Fitting a nanobody to a helix and a strand of Darcynin 1

This site on Darcynin 1 posed a mixed chemical problem: nonpolar side chains lay among lysines and arginines, beside backbone groups available for hydrogen bonding. A binder covering such a surface has to compensate for the water it strips from the polar atoms. All structures and binding effects described here were computed, and none was measured.

The target sequence was: MEQTYTIFVLARATPAWLRLSRDEHKQFAKTEFANCLVDFPSVTLRLFDAEAFTSVCSDVFMFTAPSLPDYCAVMDRLRSSKVMTEPYFEFLETITSVEDTFRGMAENQRENHQ

The starting nanobody was: QVQLVESGGGLVRPGGSLRLSCAASGSDSIFFSMGWYRQAPGKQRELVARINNKGSTYYADSVKGRFTISRDNAKNAVYLQMNSLKPEDTAVYYCNAQEFSPSFEEYWGQGTQVTVSS

Here is the predicted structure of the unmutated complex.
């Protein structure tokens, strides 16, 4: 069974990012974000707005990957892109996890004893 | 609004073949990436294959050499050709697509059942 990692990166958008227009944000996603991901199709990225919900970060980057080397390669591209060099985001904390299998294990055991 | 509809699932004997299709409606744009996931009862959903807008592909080790993903950008569709099917391929198969958006918003289909049994 293949393992999927979920990696949460807590980030703060910089004033440079916040000054960009909606159209400029869309264009950045289509170019810089997409270019970091395009060679690693196993790695996905979702971005979540956390500004209204915590003082710790403004955004959460959520990556999924079956392979940590592939995730690391994507991160290396992000670090050399304008995401980090302008910078548009400051990465504050990285939390690497796997999905909790306890619920699934318990359900299988109950079904087997029925 | 975007909807993904899977088709092509069914019951097949070990060694058989199926072709899954997923068509997107409600989007005028090509998706950044599209893919197939599967979930067997009591197991976590797992990535089976993905294909991006440049044609780069990923396959899980368990299906490599047996499954082929492809996409048709004109139809906004993704396909999974499944050959040499095994009982362990039995699962609900879900289509997934991600937009070119700042959040990389993703969409899921409702799933299609694939059952491989003698």
């Amino acid at each position: 069974m293949e393992q999927t990692y979920t990696i949460f990166v807590l980030a703060r958008a910089t004033p440079a990012w916040l000054r960009l227009s909606r159209d400029e944000h869309k264009q950045f996603a289509k170019t810089e974000f997409a270019n970091c991901l395009v060679d690693f199709p196993s790695v996905t990225l979702r971005l979540f707005d956390a500004e209204a919900f915590t003082s710790v970060c403004s955004d959460v980057f959520m990556f999924t990957a079956p392979s940590l080397p592939d995730y690391c390669a994507v991160m290396d591209r992000l670090r050399s892109s304008k995401v980090m060099t302008e910078p548009y985001f400051e990465f504050l904390e990285t939390i690497t996890s796997v999905e909790d299998t306890f619920r699934g294990m318990a359900e299988n055991q109950r079904e087997n004893h029925q | 609004q975007v909807q993904l509809v899977e088709s092509g699932g069914g019951l097949v004997r070990p060694g058989g073949s199926l072709r899954l299709s997923c068509a997107a409606s409600g989007s005028d744009s090509i998706f950044f990436s599209m893919g197939w996931y599967r979930q067997a009862p009591g197991k976590q959903r797992e990535l089976v294959a993905r294909i991006n807008n440049k044609g780069s592909t990923y396959y899980a080790d368990s299906v490599k050499g047996r499954f082929t993903i492809s996409r048709d950008n004109a139809k906004n569709a993704v396909y999974l050709q499944m050959n040499s099917l095994k009982p362990e391929d039995t699962a609900v198969y879900y289509c997934n697509a991600q937009e070119f958006s700042p959040s990389f918003e993703e969409y899921w289909g409702q799933g299609t059942q694939v059952t491989v049994s003698s």

Residues are numbered sequentially along each chain, not by an antibody scheme. Each round made changes to the best nanobody so far, called the working design.

Round 1 tested F32R/S101T. In CDR1, F32 had rested on target A34 and L37, while S101 in CDR3 grazed target A29. As far as predicted binding went, the pair was detrimental. T101 still grazed A29, but R32 only skimmed the target, and its positive charge may have suited the nearby basic helix poorly.

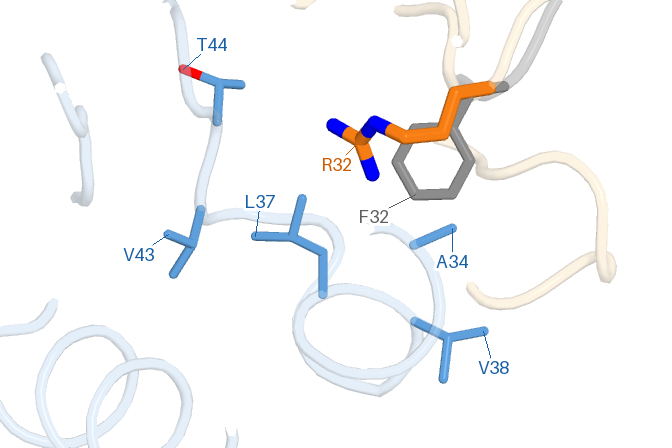
F32R near target A34 and L37, with the old side chain gray, the new one orange and target residues blue. Here and below, any dashes link polar atoms that lie close in one sampled model; the text goes by what most predictions agree on, which may be fewer bonds.

Round 2 combined F32D/Q98L, replacing the same phenylalanine and a CDR3 glutamine that hydrogen-bonded to the backbone of target L45. With these swapped in, the nanobody ended up a far weaker predicted binder. D32 formed a salt bridge with target K30 and L98 lay against target T44, but the bond to L45 vanished, as did one between binder S103 and target L47. Loosening this strand probably outweighed the new bridge.

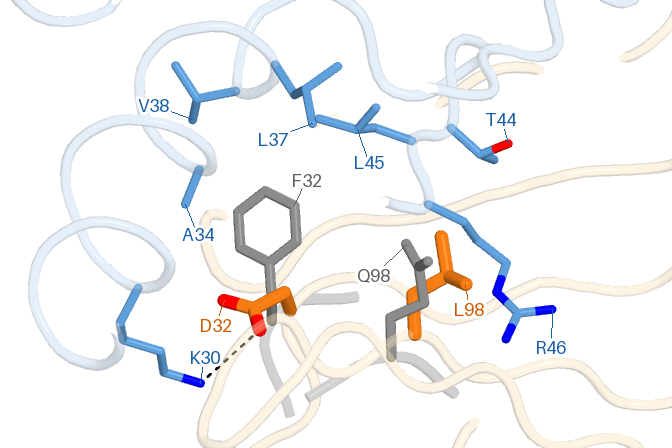
F32D/Q98L near target K30, T44 and L45.

Round 3 introduced N52S/E105Y. In CDR2, N52 had hydrogen-bonded to the backbone of target V38, whereas E105 had no lasting contact. This variant was predicted to bind more tightly and became the working design. S52 kept the bond and also nestled against V38, while binder R50 gained a bond to the backbone of target P41. Serine may have let the loop settle closer, although Y105, itself without a lasting contact, could have helped indirectly.

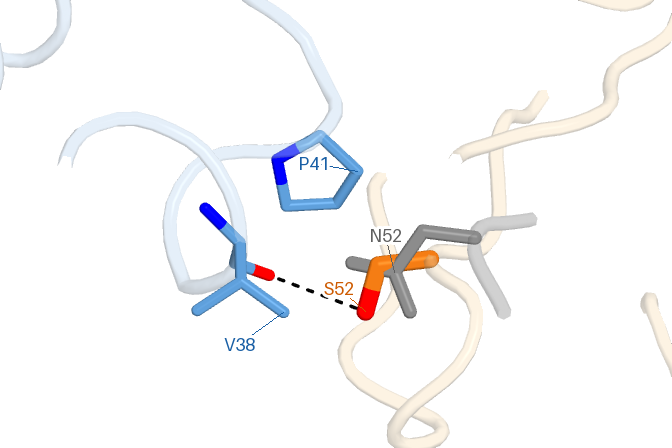
N52S beside target V38 and P41.

Round 4 tried I51P/S101A, where I51 had brushed target P41 and S101 now lay against target K30. For predicted binding, the combination was severely detrimental. No reliable arrangement of the complex emerged, so contacts offered no explanation. Proline, lacking a backbone NH, might have disturbed the strand leading into CDR2.

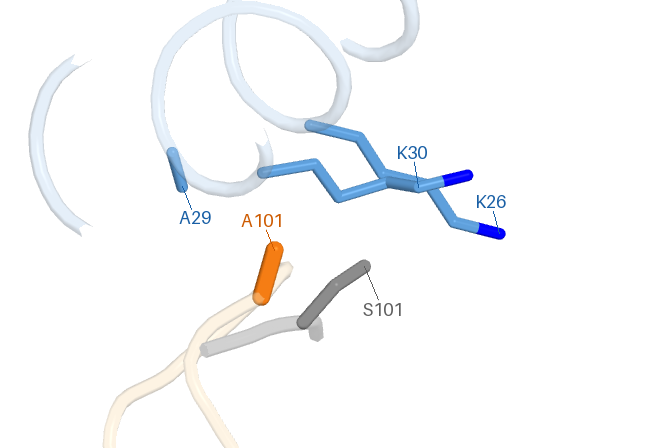
S101A near target K26, A29 and K30.

Round 5 examined S56A/S101D. S56 had touched target P41 and hydrogen-bonded to target D39, and S101 had met target K30. Swapping in both left predicted binding about unchanged. A56 kept the packing without the bond, while D101 formed a salt bridge with K30, so loss and gain may have cancelled. Neither change was retained.

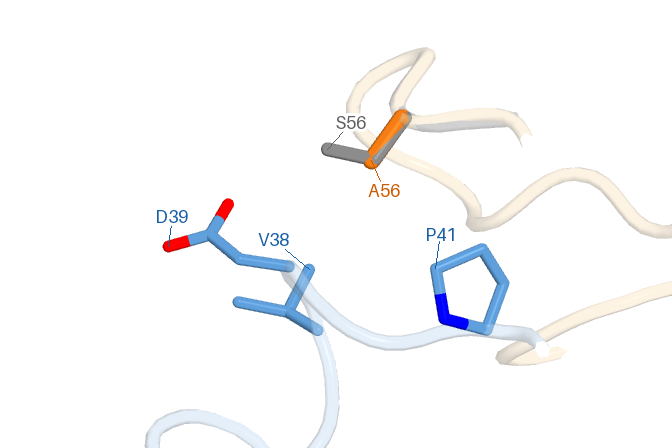
S56A beside target D39 and P41.

Round 6 made K54R/F104Y. K54 had leaned on target V38, and F104 in CDR3 had sat among target A29, F33, L45, R46 and L47. The resulting nanobody was predicted to bind more loosely. R54 added a hydrogen bond to target N35, but Y104 held only L45 and R46, and binder Q98 lost its bond to the strand. The added hydroxyl probably fitted this largely nonpolar patch badly.

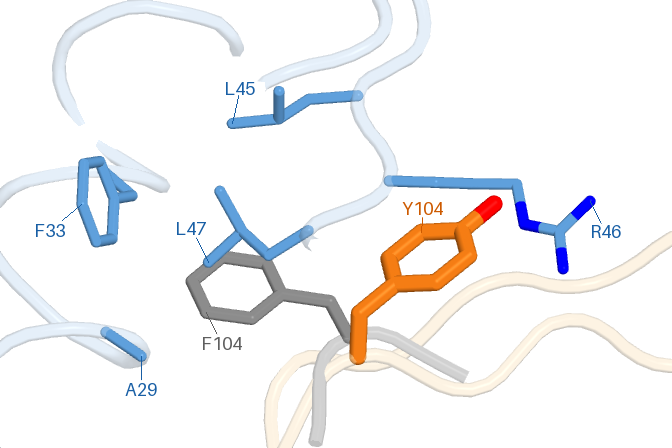
F104Y among target F33, L45, R46 and L47.

Round 7 paired F100Y/F104A. F100 had covered target A29, F33, A34 and L37, next to the patch occupied by F104. In terms of computed binding, the pair was harmful. Y100 shifted toward target L45 and bonded to its backbone, while A104 reached only target R46 and L47. Alanine was presumably too short to span strand and helix.

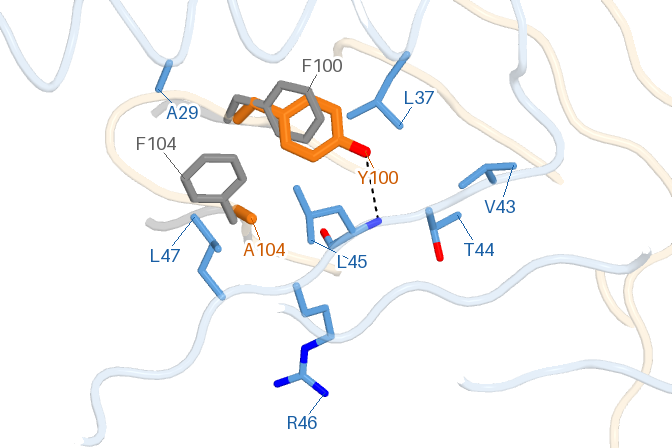
F100Y/F104A near target L37, L45, R46 and L47.

Round 8 tested R50Y/I51V. R50 had bonded to the backbone of target P41 and lain along target T44, while I51 grazed P41. With both exchanged, the nanobody became a much weaker predicted binder. It could not be placed confidently on the target, so loss of the arginine's hydrogen bond remained only a possible cause.

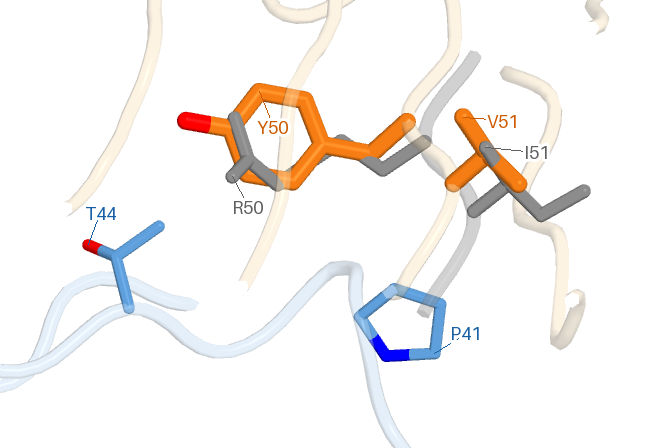
R50Y/I51V beside target P41 and T44.

Round 9 brought S103R/F104L, replacing a serine by then without steady contact and the ring that spanned helix and strand. The modelled result was looser binding. R103 only skimmed target L47 and D49. L104 kept the strand contacts but missed target A29 and F33, suggesting that nonpolar character was insufficient without the ring's reach.

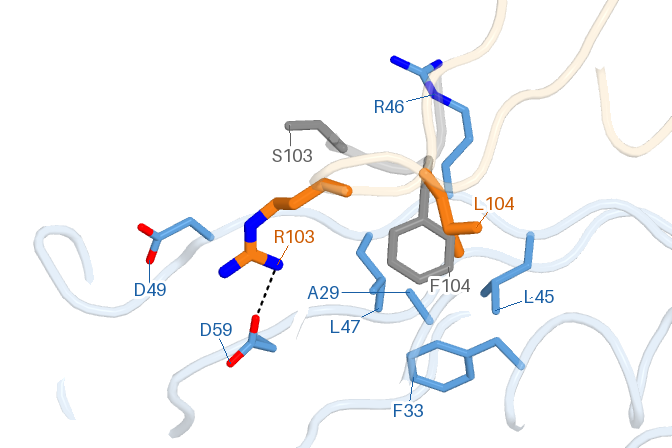
S103R/F104L near target F33, L45, L47 and D49.

Round 10 tried F32D/P102E. F32 had rested on target A34, L37 and V38, and P102 on target K26. As far as predicted binding went, the pair was beneficial, and it joined the working design. Direct contacts did not explain this, since D32 merely grazed A34, and E102 grazed target R22 and K26. Longer-range attraction to the basic helix was plausible. The contrast with round 2, which shared F32D, cast suspicion on Q98L, although the backgrounds differed.

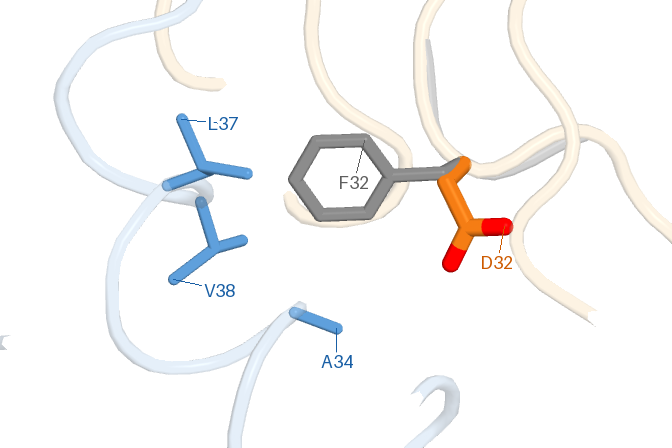
F32D near target A34, L37 and V38.

Round 11 examined S103G/F104G, removing a side chain that brushed target L47 and the ring lying between target F33 and L45. Swapping in the glycines gave a weaker predicted binder. G103 touched the target lightly and G104 had no lasting contact. Binder F100 spread onto F33 and L45, apparently without making up the loss.

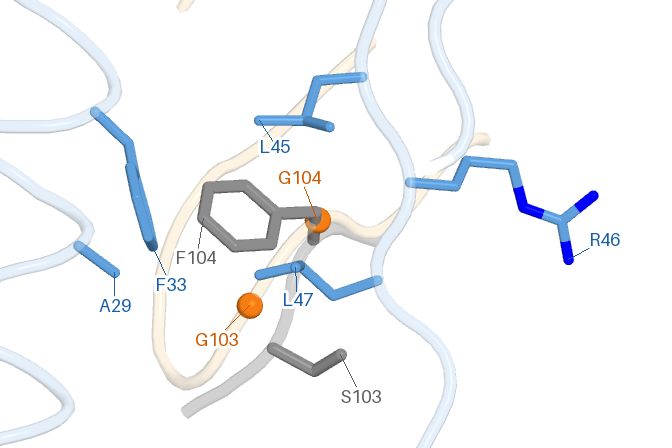
S103G/F104G near target A29, F33, L45 and L47.

Round 12 combined Q98L/F104G, removing the same ring and a glutamine that touched target T44 and bonded to the backbone of target L45. This nanobody was predicted to bind far more loosely. L98 retained only T44 and G104 was disengaged, although binder E102 and E106 gained salt bridges to target R22 and R46. The steeper decline than in round 11 suggested that the glutamine's bond mattered.

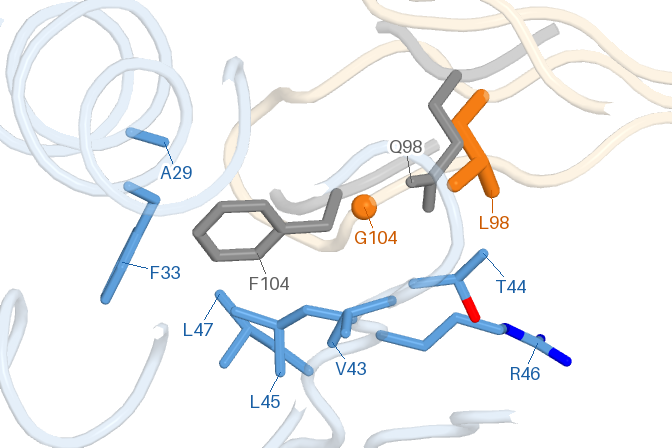
Q98L/F104G near target F33, T44 and L45.

Round 13 made S52T/F104G, again removing the ring and now enlarging the serine bonded to target V38. For computed binding, the combination was strongly detrimental. G104 again lacked steady contact, while T52 kept its bond and reached target P41. Binder S56 lost its packing against target D39, so the extra methyl group may have displaced CDR2.

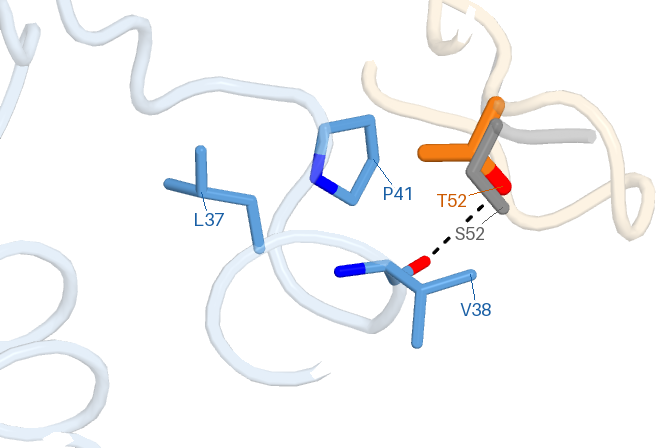
S52T beside target V38 and P41.

Round 14 tested S52W/Q98M, at residues bonded respectively to the backbones of target V38 and L45. With these in place, the nanobody ended up a far weaker predicted binder. W52 spread over target A34, L37 and V38, and M98 scarcely reached L45. Both original bonds were gone, along with that from binder R50 to target P41, and the added nonpolar contact was apparently a poor substitute.

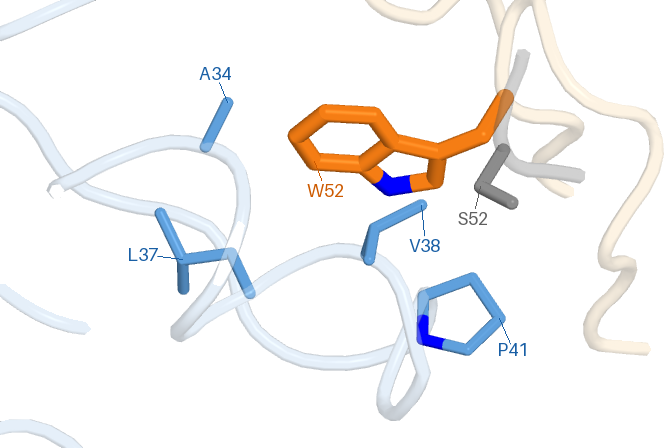
S52W near target A34, L37 and V38.

Round 15 introduced S103G/E106Q. S103 had grazed target L47, and E106 had lain against target R46. The variant was expected to bind about as well as the working design and was not adopted. G103 had no steady contact, while Q106 stayed against R46 and hydrogen-bonded to target T44. The charge at binder position 106 thus seemed dispensable, and tolerance of G103 pointed to F104G as the liability in round 11.

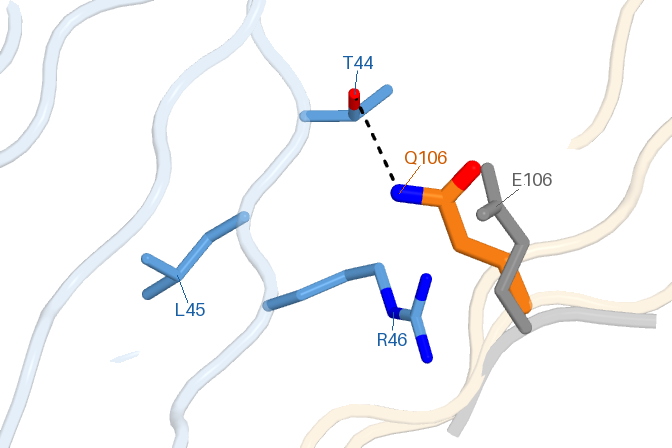
E106Q beside target T44 and R46.

Round 16 paired R50V/F104I, replacing the arginine on target P41 and T44 and the ring between helix and strand. Where predicted binding was concerned, the pair was detrimental. V50 touched P41 without a hydrogen bond, and I104 held only target L45 and L47. Both branched side chains probably lacked the necessary reach.

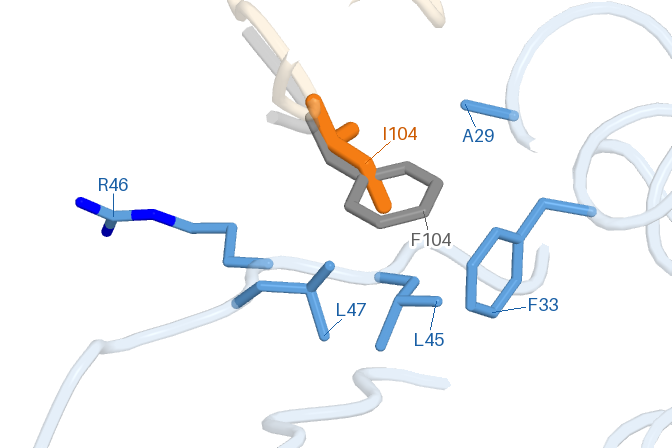
F104I among target F33, L45 and L47.

Round 17 tried S56K/F100Y. S56 had bonded to target D39, and F100 had covered target A29, A34 and L37. Exchanging both left predicted binding much as before, and the working design stood. Y100 preserved the ring's contacts, suggesting that F104A had been the greater problem in round 7. K56 lay against target D39 and P41 without the hydrogen bond, a loss perhaps offset by a new salt bridge from binder D32 to target K30.

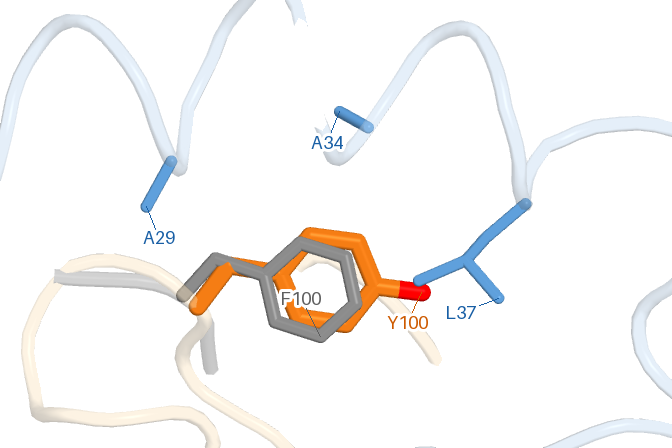
F100Y near target A29, A34 and L37.

Round 18 examined D32Y/S103V, at residues that had only brushed target A34 and L47, respectively. The modelled nanobody bound far more loosely. V103 made no lasting contact, yet Y32 covered target A34, L37 and V38 and hydrogen-bonded to the backbone there. Contacts therefore did not account for the decline, though removing a negative charge near the basic helix may have contributed.

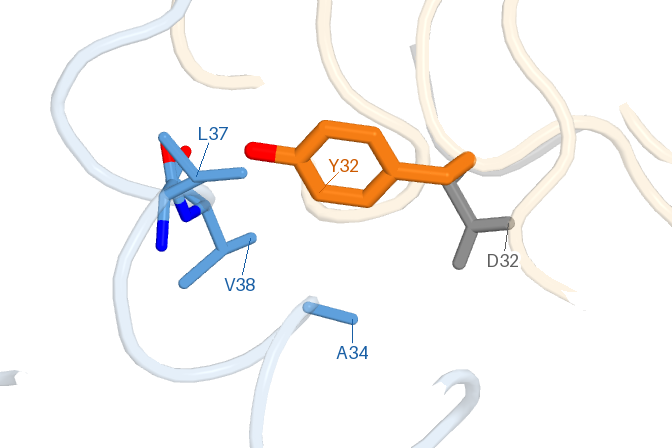
D32Y near target A34, L37 and V38.

Round 19 made S52Y/F104Y, altering the serine on target V38 and the ring between target F33 and L45. For predicted binding, the pair was severely detrimental. No dependable model of the complex resulted, so crowding at binder position 52 and a misplaced hydroxyl at 104 were only conjectures.

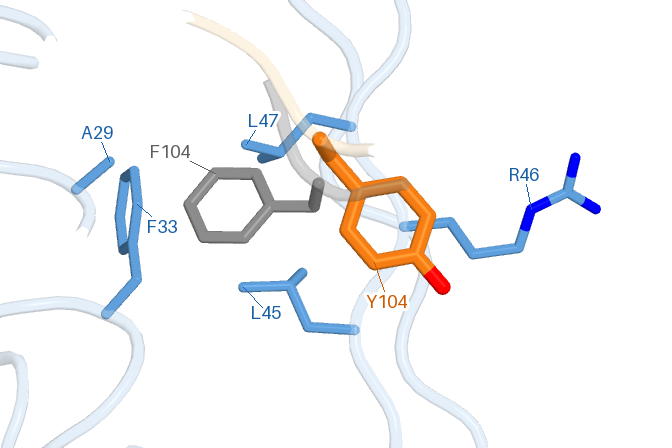
F104Y near target A29, F33 and L45.

The best design overall came from round 10 and carried F32D/N52S/P102E/E105Y. It was predicted to bind better than the starting nanobody, and its interface was modelled with confidence.

Its sequence was: QVQLVESGGGLVRPGGSLRLSCAASGSDSIFDSMGWYRQAPGKQRELVARISNKGSTYYADSVKGRFTISRDNAKNAVYLQMNSLKPEDTAVYYCNAQEFSESFYEYWGQGTQVTVSS

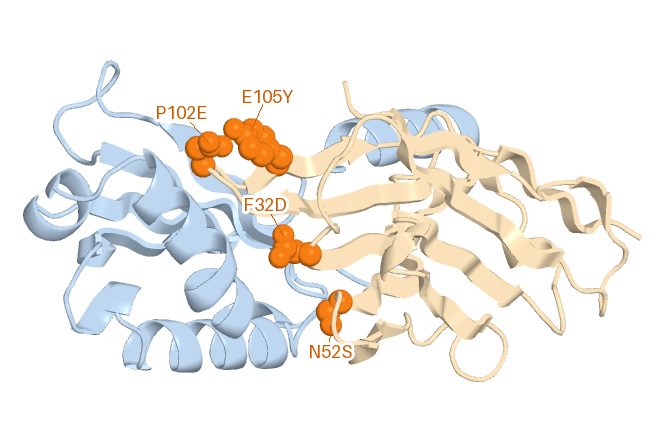
The final complex, with the target pale blue, the binder pale orange and side chains differing from the start as orange spheres.

Taken together, the predictions favored phenylalanine at binder position 104, spanning target A29 and F33 on the helix and L45 to L47 on the strand. Every variant with a smaller, aliphatic or hydroxylated residue there fared worse, whereas binder position 100 appeared to accept phenylalanine or tyrosine. They also favored side chains that hydrogen-bonded to the target backbone: binder Q98 to L45, R50 to P41 and a small S52 to V38. Binder positions 56 and 106 seemed more permissive, and acidic residues at 32 and 102 were favored together near the basic helix.

Because changes always came in pairs, these individual assignments remained inferences. Within that limit, the predictions argued against replacing binder F104, enlarging S52, putting proline at 51, or trading bonds to the target backbone for nonpolar bulk.